# Shaping a minibinder to a STAS/SEC14 domain-containing protein

The target is a STAS/SEC14 domain-containing protein from Polyangium, and the sequence used here may represent just one of its domains.

Target sequence: MRALWSPDMMDIEQKLTLEIGPHHARFFPPDLVRVRWVGTASAEVIDALFQWSDELVGDARYFVIADVTNLDAVGPATRKAAAADTRSIHIAGIAFVGASAYMRALMVLFTKALGLFYGEDKFRAAFFDEEAEALAWVNATRAELGPASQARPRARVTSG

The site centers on a largely hydrophobic helical stretch from Ala101 to Leu116, along with a neighboring region from Asp72 to Arg79. The binder is a helical miniprotein of 67 residues.

Starting design: SLYAHPFTLSGEEMVAKGLEFLEKSPRATKEEKEKFLSEYRKLIKKYGEDSEEVKEILKALEELVKQ

In silico complex, binder last:
Amino acid sequence: MRALWSPDMMDIEQKLTLEIGPHHARFFPPDLVRVRWVGTASAEVIDALFQWSDELVGDARYFVIADVTNLDAVGPATRKAAAADTRSIHIAGIAFVGASAYMRALMVLFTKALGLFYGEDKFRAAFFDEEAEALAWVNATRAELGPASQARPRARVTSG
Amino acid sequence: SLYAHPFTLSGEEMVAKGLEFLEKSPRATKEEKEKFLSEYRKLIKKYGEDSEEVKEILKALEELVKQ
């Protein structure tokens, strides 16, 4: 049976996942990226994530569920690189799962800095204890925003 | 009539102050953290900042200090 397994199906599965050091991402068509962060988020990892998601989604909008339970650090250089990266324009919302108080404060400040710098809300952010809550929020936000051509109300920052 | 829509320097200052605190908070005493919150609330009043953005920042900083 293993001899009949198709390399093309293996290639498809490899394209839907990204492994960079301890970090893991998976794309769930048509518009969902799930990322598990472990340890330090570097600018190089952020760049690789954008390159990978850009190839999968193109110029369509998408949503991110970011498990940050084990994310220890996102340094100033990483935040600066992420803020300057215009590929983030395609992200309509990020749901954070398992954020510490420090990480939540950092992400709230970072997302508001992006809004002030670009003169508009770039994307919505929300915080949850459990992934199921994050998924429910993504589904609700997708429905609220409607077609991609319709910009709409800023995301509410919540805790699960 | 058309106004030039000015950037609000108060919003930028509030975000910058928050980020500065986050960089210092791991080494700060409880008293220093509370003093920061007191000063931060004073800046909110001084600038008349009552936006949902600033409220969210303050709430997150308050939760951090409670830890």

From the binder's first helix, Val15 rests on target Ala113 and Leu116, Leu19 on target Leu109, and Leu22 among target Tyr102, Ala105, Leu106 and Leu109. From the third helix, Glu53, Glu56 and Ile57 gather around target Lys112, with Glu56 forming a salt bridge. Binder Ala60, Leu64 and the terminal Gln67 extend the interface toward target Ala101.

Each trial makes one or more substitutions in the best binder so far, called the incumbent. All structures and binding changes described here are computational predictions, not experimental observations.

## The chain ends and the surface around target Tyr102

In trial 1, Ser1Asn is predicted to diminish binding. Binder Ser1 lies in the opening loop and has no persistent contact with the target. The variant cannot be placed reliably on the site, and the contacts offer no explanation for the loss. The starting design remains the incumbent.

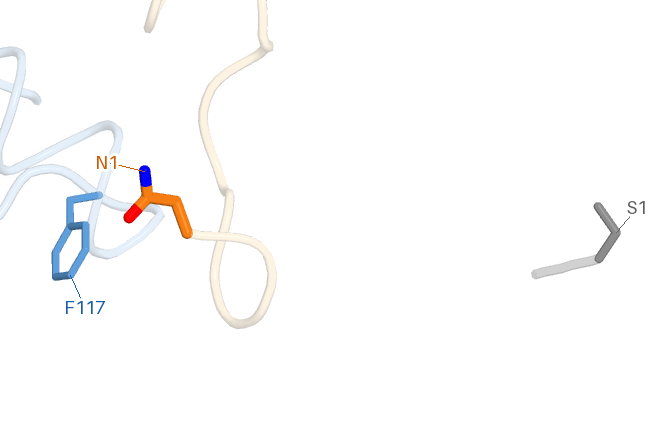
Ser1Asn is overlaid on the earlier pose with target Phe117, with the old side chain in gray, the new one in orange and the target residue in blue. These views use one predicted model apiece and draw its polar contacts as dashes; the text follows the consensus of the predictions, so the two can differ.

Trial 2 introduces Ser25Asp/Ala60Trp, and computed binding goes down sharply. In the incumbent, Ser25 of the first helix grazes target Tyr102, while Ala60 of the third sits against target Ala105 and Val108. A bulky indole may not fit where a methyl group did, but the variant has no dependable bound model, and the new aspartate could also be responsible. Neither substitution is kept.

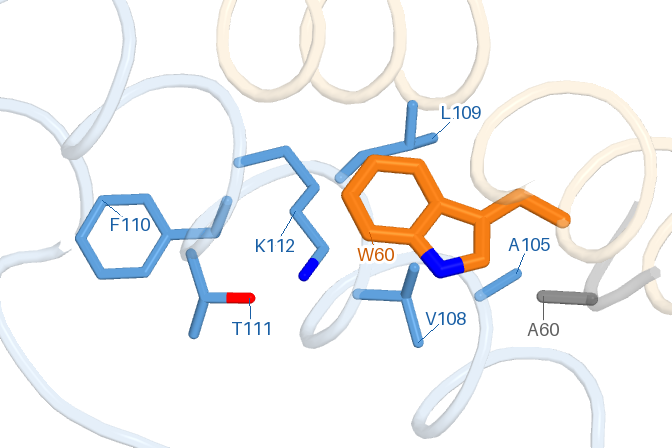
Ala60Trp is superimposed on the earlier pose beside target Ala105, Val108, Leu109 and Lys112.

The pair in trial 3, Ser25Lys/Gln67Val, is computed to be strongly unfavorable and is discarded. It alters the binder's light touch on target Tyr102 and its terminal contact with target Ala101, leaving the binding mode uncertain. Both pairs that put a charge at position 25 fare badly, although neither separates that change from its partner.

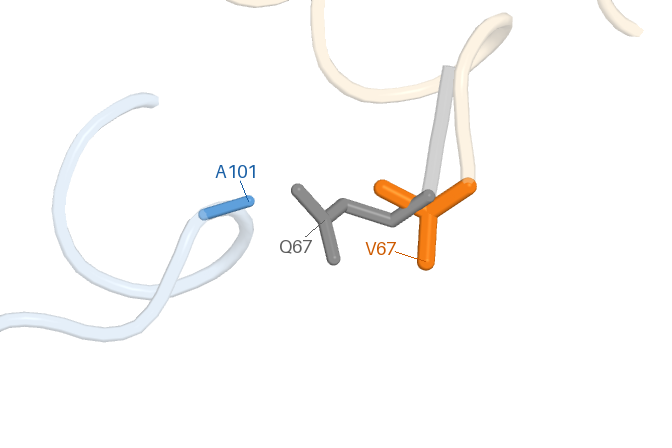
Gln67Val is laid onto the earlier pose next to target Ala101.

In trial 4, Pro26Lys/Leu64Phe is predicted to improve binding. Binder Pro26 has no lasting target contact, whereas Lys26 lies against target Tyr102. On the third helix, Phe64 retains the leucine's contacts with target Ala101 and Tyr102. The aromatic ring may cover this patch more fully, and removing a proline may steady the first helix, so the credit cannot be divided. This variant becomes the incumbent.

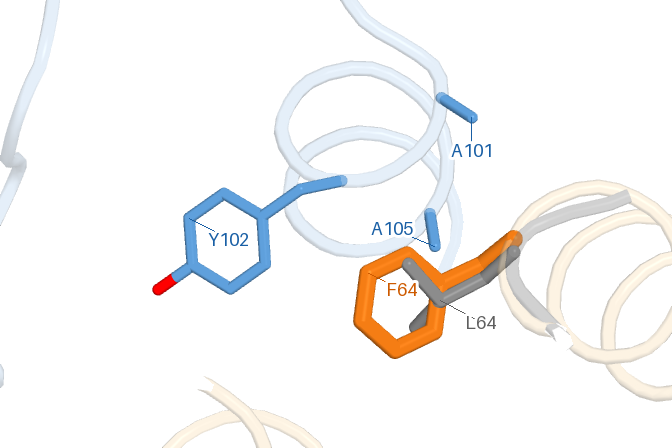
Leu64Phe is shown with target Ala101, Tyr102 and Ala105.

## Along the binder's third helix

With Ile57Leu/Phe64Met in trial 5, computed binding goes down steeply. The incumbent's Ile57 nestles against target Leu109 and Lys112, and its Phe64 covers target Ala101 and Tyr102. The variant yields no trustworthy complex and is dropped. Both replacements are hydrophobic, which suggests that side-chain shape matters at one or both positions: leucine moves a branch point, and methionine exchanges a rigid ring for a flexible chain.

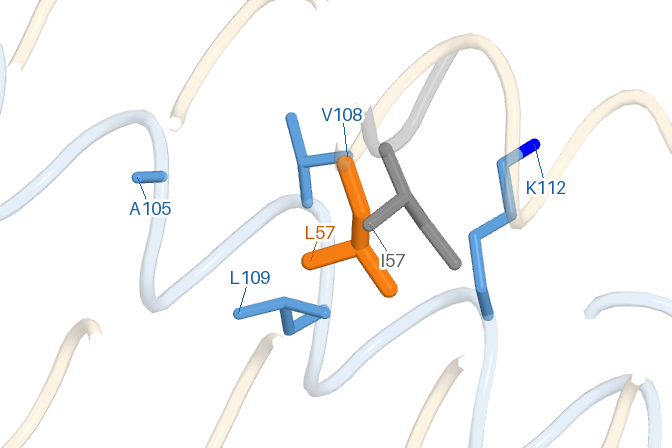
Ile57Leu is overlaid on the earlier pose among target Ala105, Val108, Leu109 and Lys112.

Trial 6, His5Ser/Ile57Ala, is predicted to impair binding. Binder loop position 5 has no regular target partner before or after. Ala57 still touches target Leu109 but no longer reaches Lys112, while binder Leu61 gains a contact with that same leucine. Lost packing against the lysine's hydrocarbon stem is a plausible cause, though the loop substitution may contribute. The incumbent stands.

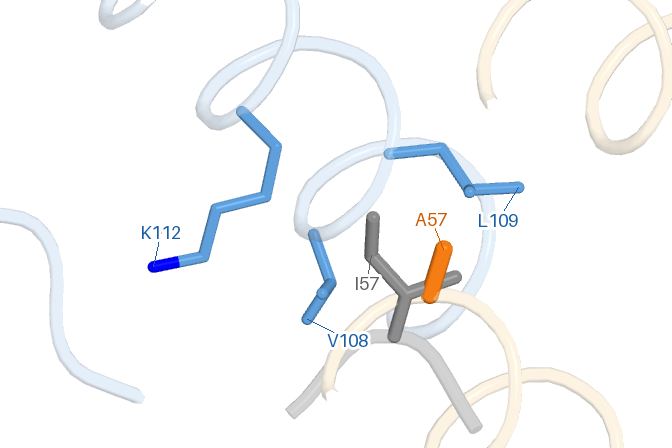
Ile57Ala appears beside target Val108, Leu109 and Lys112.

Leu9Arg/Ala60Asn, in trial 7, is predicted to boost binding. Binder position 9, in the first helix, makes no sustained target contact as either residue. At position 60, alanine's packing on target Ala105 and Val108 gives way to asparagine's packing on target Arg104 and Ala105, with a hydrogen bond to the arginine.

Other contacts shift as well. Binder Phe7 meets target Leu116, binder Glu53 moves from target Leu116 to Lys112, and binder Glu56 transfers its packing from target Lys112 to Val108. The hydrogen bond is a tempting explanation, but this paired change cannot establish it. Both substitutions are carried forward.

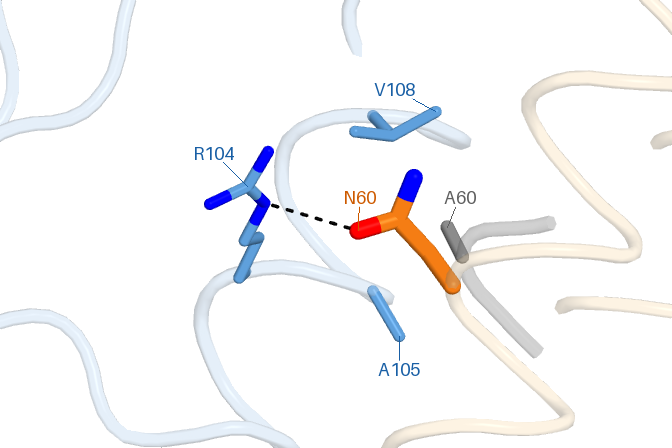
Ala60Asn is shown with target Arg104, Ala105 and Val108.

## Around target Arg79 and Arg104

In trial 8, Glu23Asp is computed to be favorable. Glu23, on the binder's first helix, only brushes target Pro76, whereas Asp23 settles against that proline and forms a salt bridge with target Arg79. The charge is unchanged and the side chain is one methylene shorter, so the gain probably comes from better placement of the carboxylate. Asp23 joins the incumbent.

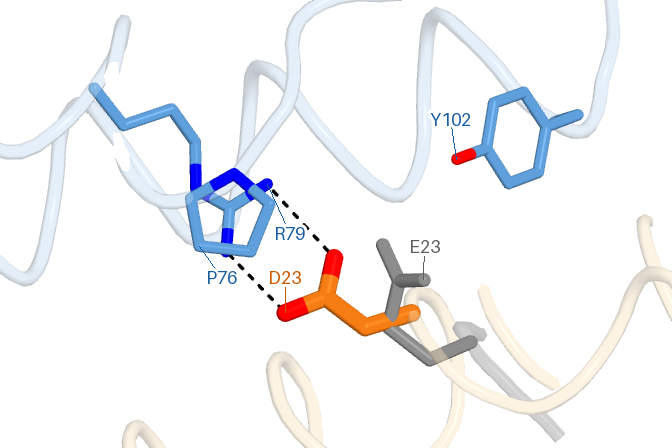
Glu23Asp is shown with target Pro76, Arg79 and Tyr102.

Trial 9 combines Ser1Asn/Asn60Ala and leaves computed binding about the same. Binder residue 1 still has no stable target contact. Ala60 gives up the hydrogen bond and packing with target Arg104, keeps target Ala105 and regains target Val108. The penalty seen earlier for Ser1Asn is not apparent in this setting, and the incumbent is retained.

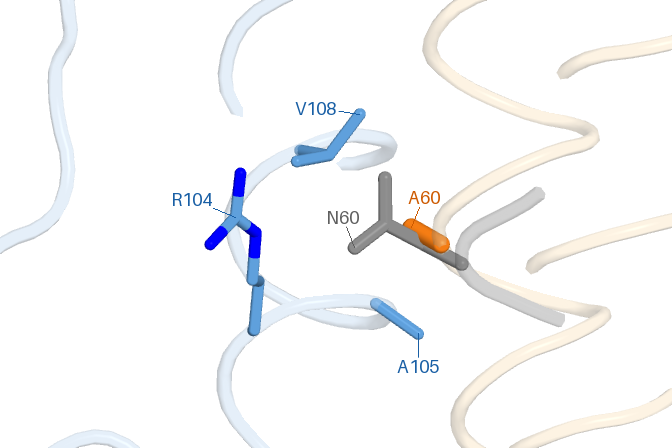
Asn60Ala appears with target Arg104, Ala105 and Val108.

Asn60Ala alone, in trial 10, is predicted to make little difference to binding. The same exchange occurs, with target Arg104 released and target Val108 contacted. The hydrogen bond therefore seems dispensable here, perhaps because nonpolar packing compensates for it. This also cautions against crediting Asn60 alone for the gain in trial 7. The incumbent keeps its asparagine.

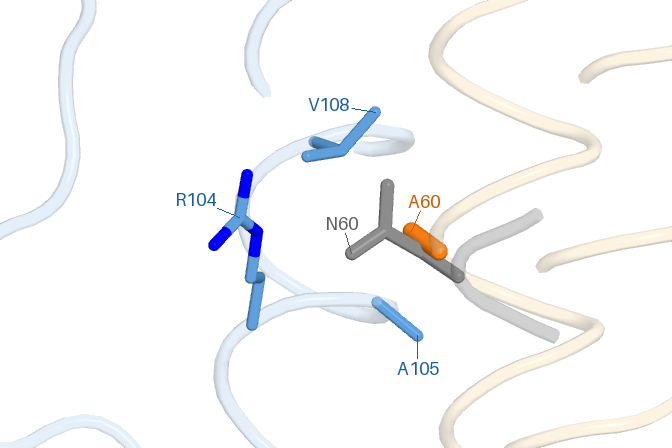
The single substitution Asn60Ala is drawn against target Arg104, Ala105 and Val108.

## The binder's loops and first helix

Trial 11, Ser1Asn/Asp50Val, is predicted to diminish binding greatly. Neither of these binder loop residues holds a target contact in the incumbent, and the variant's placement is unreliable, so contacts do not explain the result. Asp50 lies just ahead of the third helix, where an aspartate can help cap the backbone. Valine might disturb that structure, but its effect is not isolated. The pair is rejected.

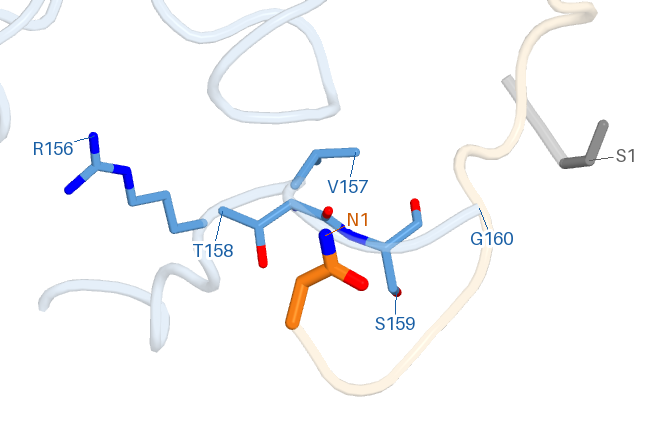
Ser1Asn is superimposed on the earlier pose, with target residues Arg156 through Gly160 drawn.

For Leu2Ser/Asp23Leu in trial 12, computed binding goes down by a wide margin. Binder Leu2 is a loop residue without a consistent target partner, while Asp23 engages target Pro76 and Arg79. No convincing bound arrangement emerges for the variant. Leucine cannot form the salt bridge, which is a likely source of the loss, although Ser2 may share responsibility. Neither change is adopted.

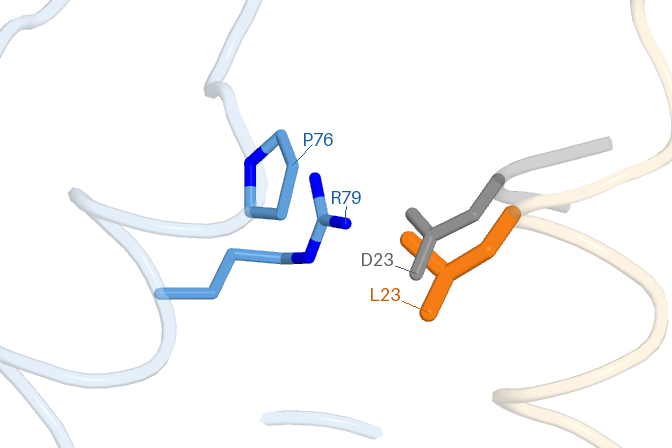
Asp23Leu is shown beside target Pro76 and Arg79.

In trial 13, Thr8Ser/Glu12Met is computed to be roughly neutral. Binder loop position 8 has no steady hold on the target in either form. On the first helix, Met12 loses the contact that Glu12 makes with target Leu116, suggesting that this peripheral contact contributes little. The incumbent is unchanged.

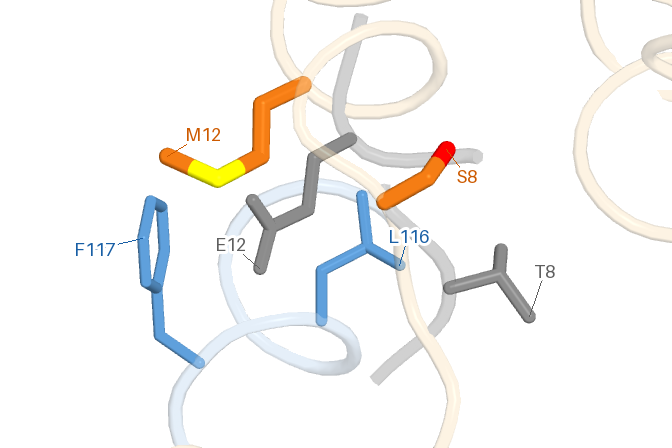
Thr8Ser/Glu12Met is shown with target Leu116 and Phe117.

## Where both helices meet the site

Trial 14 makes the substitutions Leu22Ile/Ile57Leu, which are predicted to impair binding severely. Binder Ile22 keeps target Tyr102 and Leu106 but loses Ala105 and Leu109. Binder Leu57 keeps target Leu109 but loses Lys112. The disturbance spreads: binder Glu56 loses its packing on target Val108 and its salt bridge to target Lys112, and binder Glu12 leaves target Leu116.

New contacts from binder Val15 to target Lys112 and from binder Leu61 to target Ala105 evidently do not compensate. Leucine and isoleucine are isomers, so the result points to the importance of branching at one or both positions. The variant is set aside.

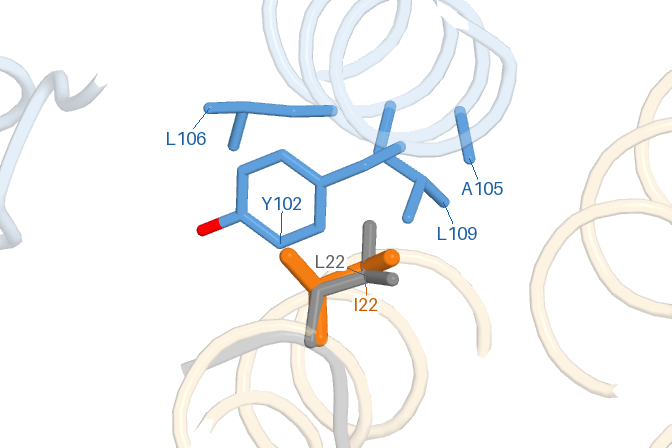
Leu22Ile is drawn among target Tyr102, Ala105, Leu106 and Leu109.

Glu12Met/Asn60Ile, in trial 15, is computed to be unfavorable. This time binder Met12 preserves the contact with target Leu116. Ile60 touches only target Ala105, losing the hydrogen bond and packing with Arg104, and binder Glu56 shifts its packing from target Val108 to Lys112. Since Met12 is tolerated in trial 13, Ile60 is the likelier cause: unlike alanine, it surrenders the arginine without picking up target Val108. The incumbent stays.

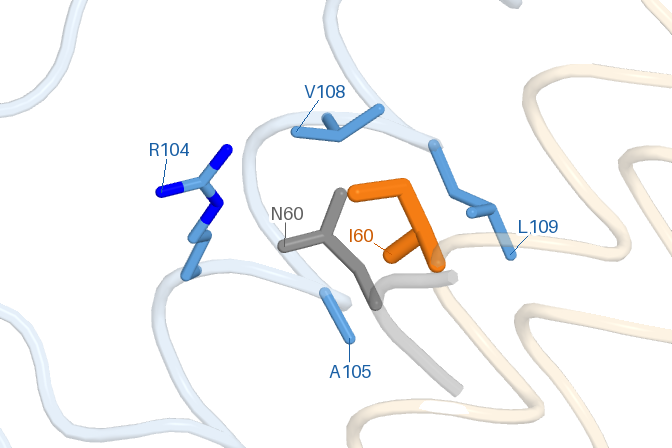
Asn60Ile appears with target Arg104, Ala105, Val108 and Leu109.

In trial 16, Asn60Ala/Phe64Ser sends computed binding far down and is not kept. The incumbent's residues at these positions cover target Ala101, Tyr102, Arg104 and Ala105, and the variant cannot be positioned with confidence. Because Asn60Ala alone is neutral, the loss probably arises from Phe64Ser. A small polar side chain would offer little of the surface that the phenyl ring presents to target Ala101 and Tyr102.

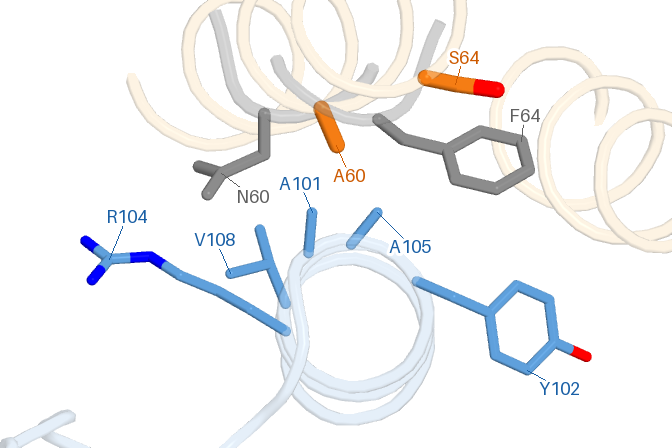
Asn60Ala/Phe64Ser is laid onto the earlier pose with target Ala101, Tyr102, Arg104, Ala105 and Val108.

Trial 17, Glu12Asp/Glu34Lys, leaves predicted binding essentially unchanged. The shorter binder Asp12 only skims target Leu116, against which Glu12 rests. Position 34, on the binder's second helix, has no persistent target contact with either charge. Both positions appear tolerant of these changes, but neither substitution is carried forward.

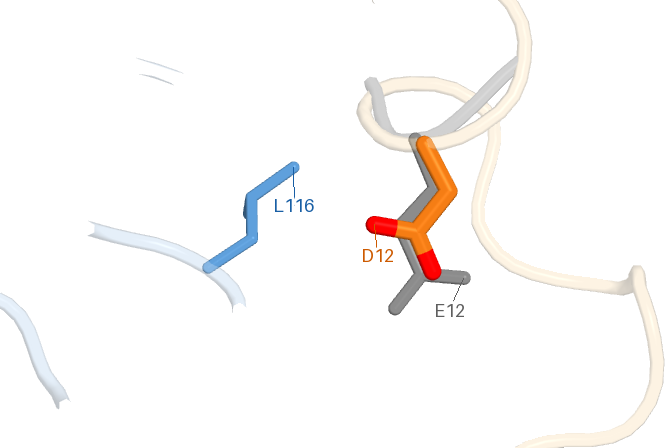
Glu12Asp is shown next to target Leu116.

## The interface as a whole

The best design is the incumbent established in trial 8. It carries Leu9Arg/Glu23Asp/Pro26Lys/Ala60Asn/Leu64Phe and is predicted to bind far better than the starting design, with a confidently modelled interface.

Final design: SLYAHPFTRSGEEMVAKGLEFLDKSKRATKEEKEKFLSEYRKLIKKYGEDSEEVKEILKNLEEFVKQ

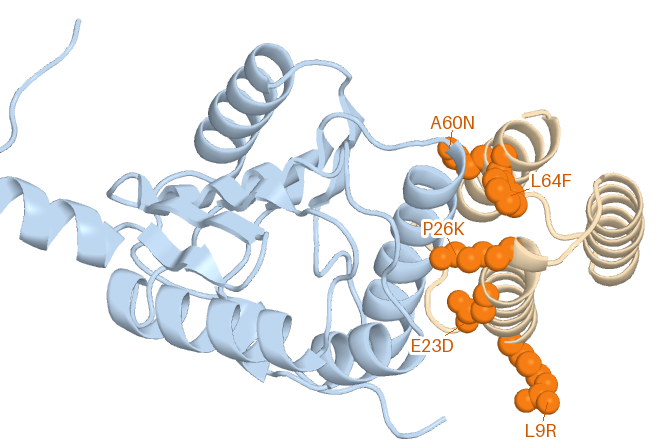
The final complex shows the target in pale blue, the binder in pale orange and the side chains that differ from the start as orange spheres.

Against this target, the predictions favor a closely fitted hydrophobic center. Binder Leu22 spans target Tyr102, Ala105, Leu106 and Leu109, while binder Ile57 lies against target Leu109 and Lys112. Binder Val15 and Leu19 extend this surface, although neither is varied. At position 64, the predictions favor a large hydrophobic side chain over target Ala101 and Tyr102. Phenylalanine appears in the best design, having entered together with Lys26, which is not among the final interface contacts.

Around that center, the favored design pairs acidic residues with the target's basic ones: a short aspartate at position 23 meets target Arg79, and Glu56 meets target Lys112. Binder position 60 accepts either asparagine or alanine, and position 12 seems comparatively permissive.

The changes to avoid are inferred mostly from paired substitutions. The predictions disfavor altered branching at binder positions 22 and 57, small side chains at 57 or 64, tryptophan or isoleucine at 60, and loss of the carboxylate at 23. They also advise caution with methionine at 64, a charge at 25, and loop substitutions such as Ser1Asn and Asp50Val, since even residues outside the interface can affect computed binding.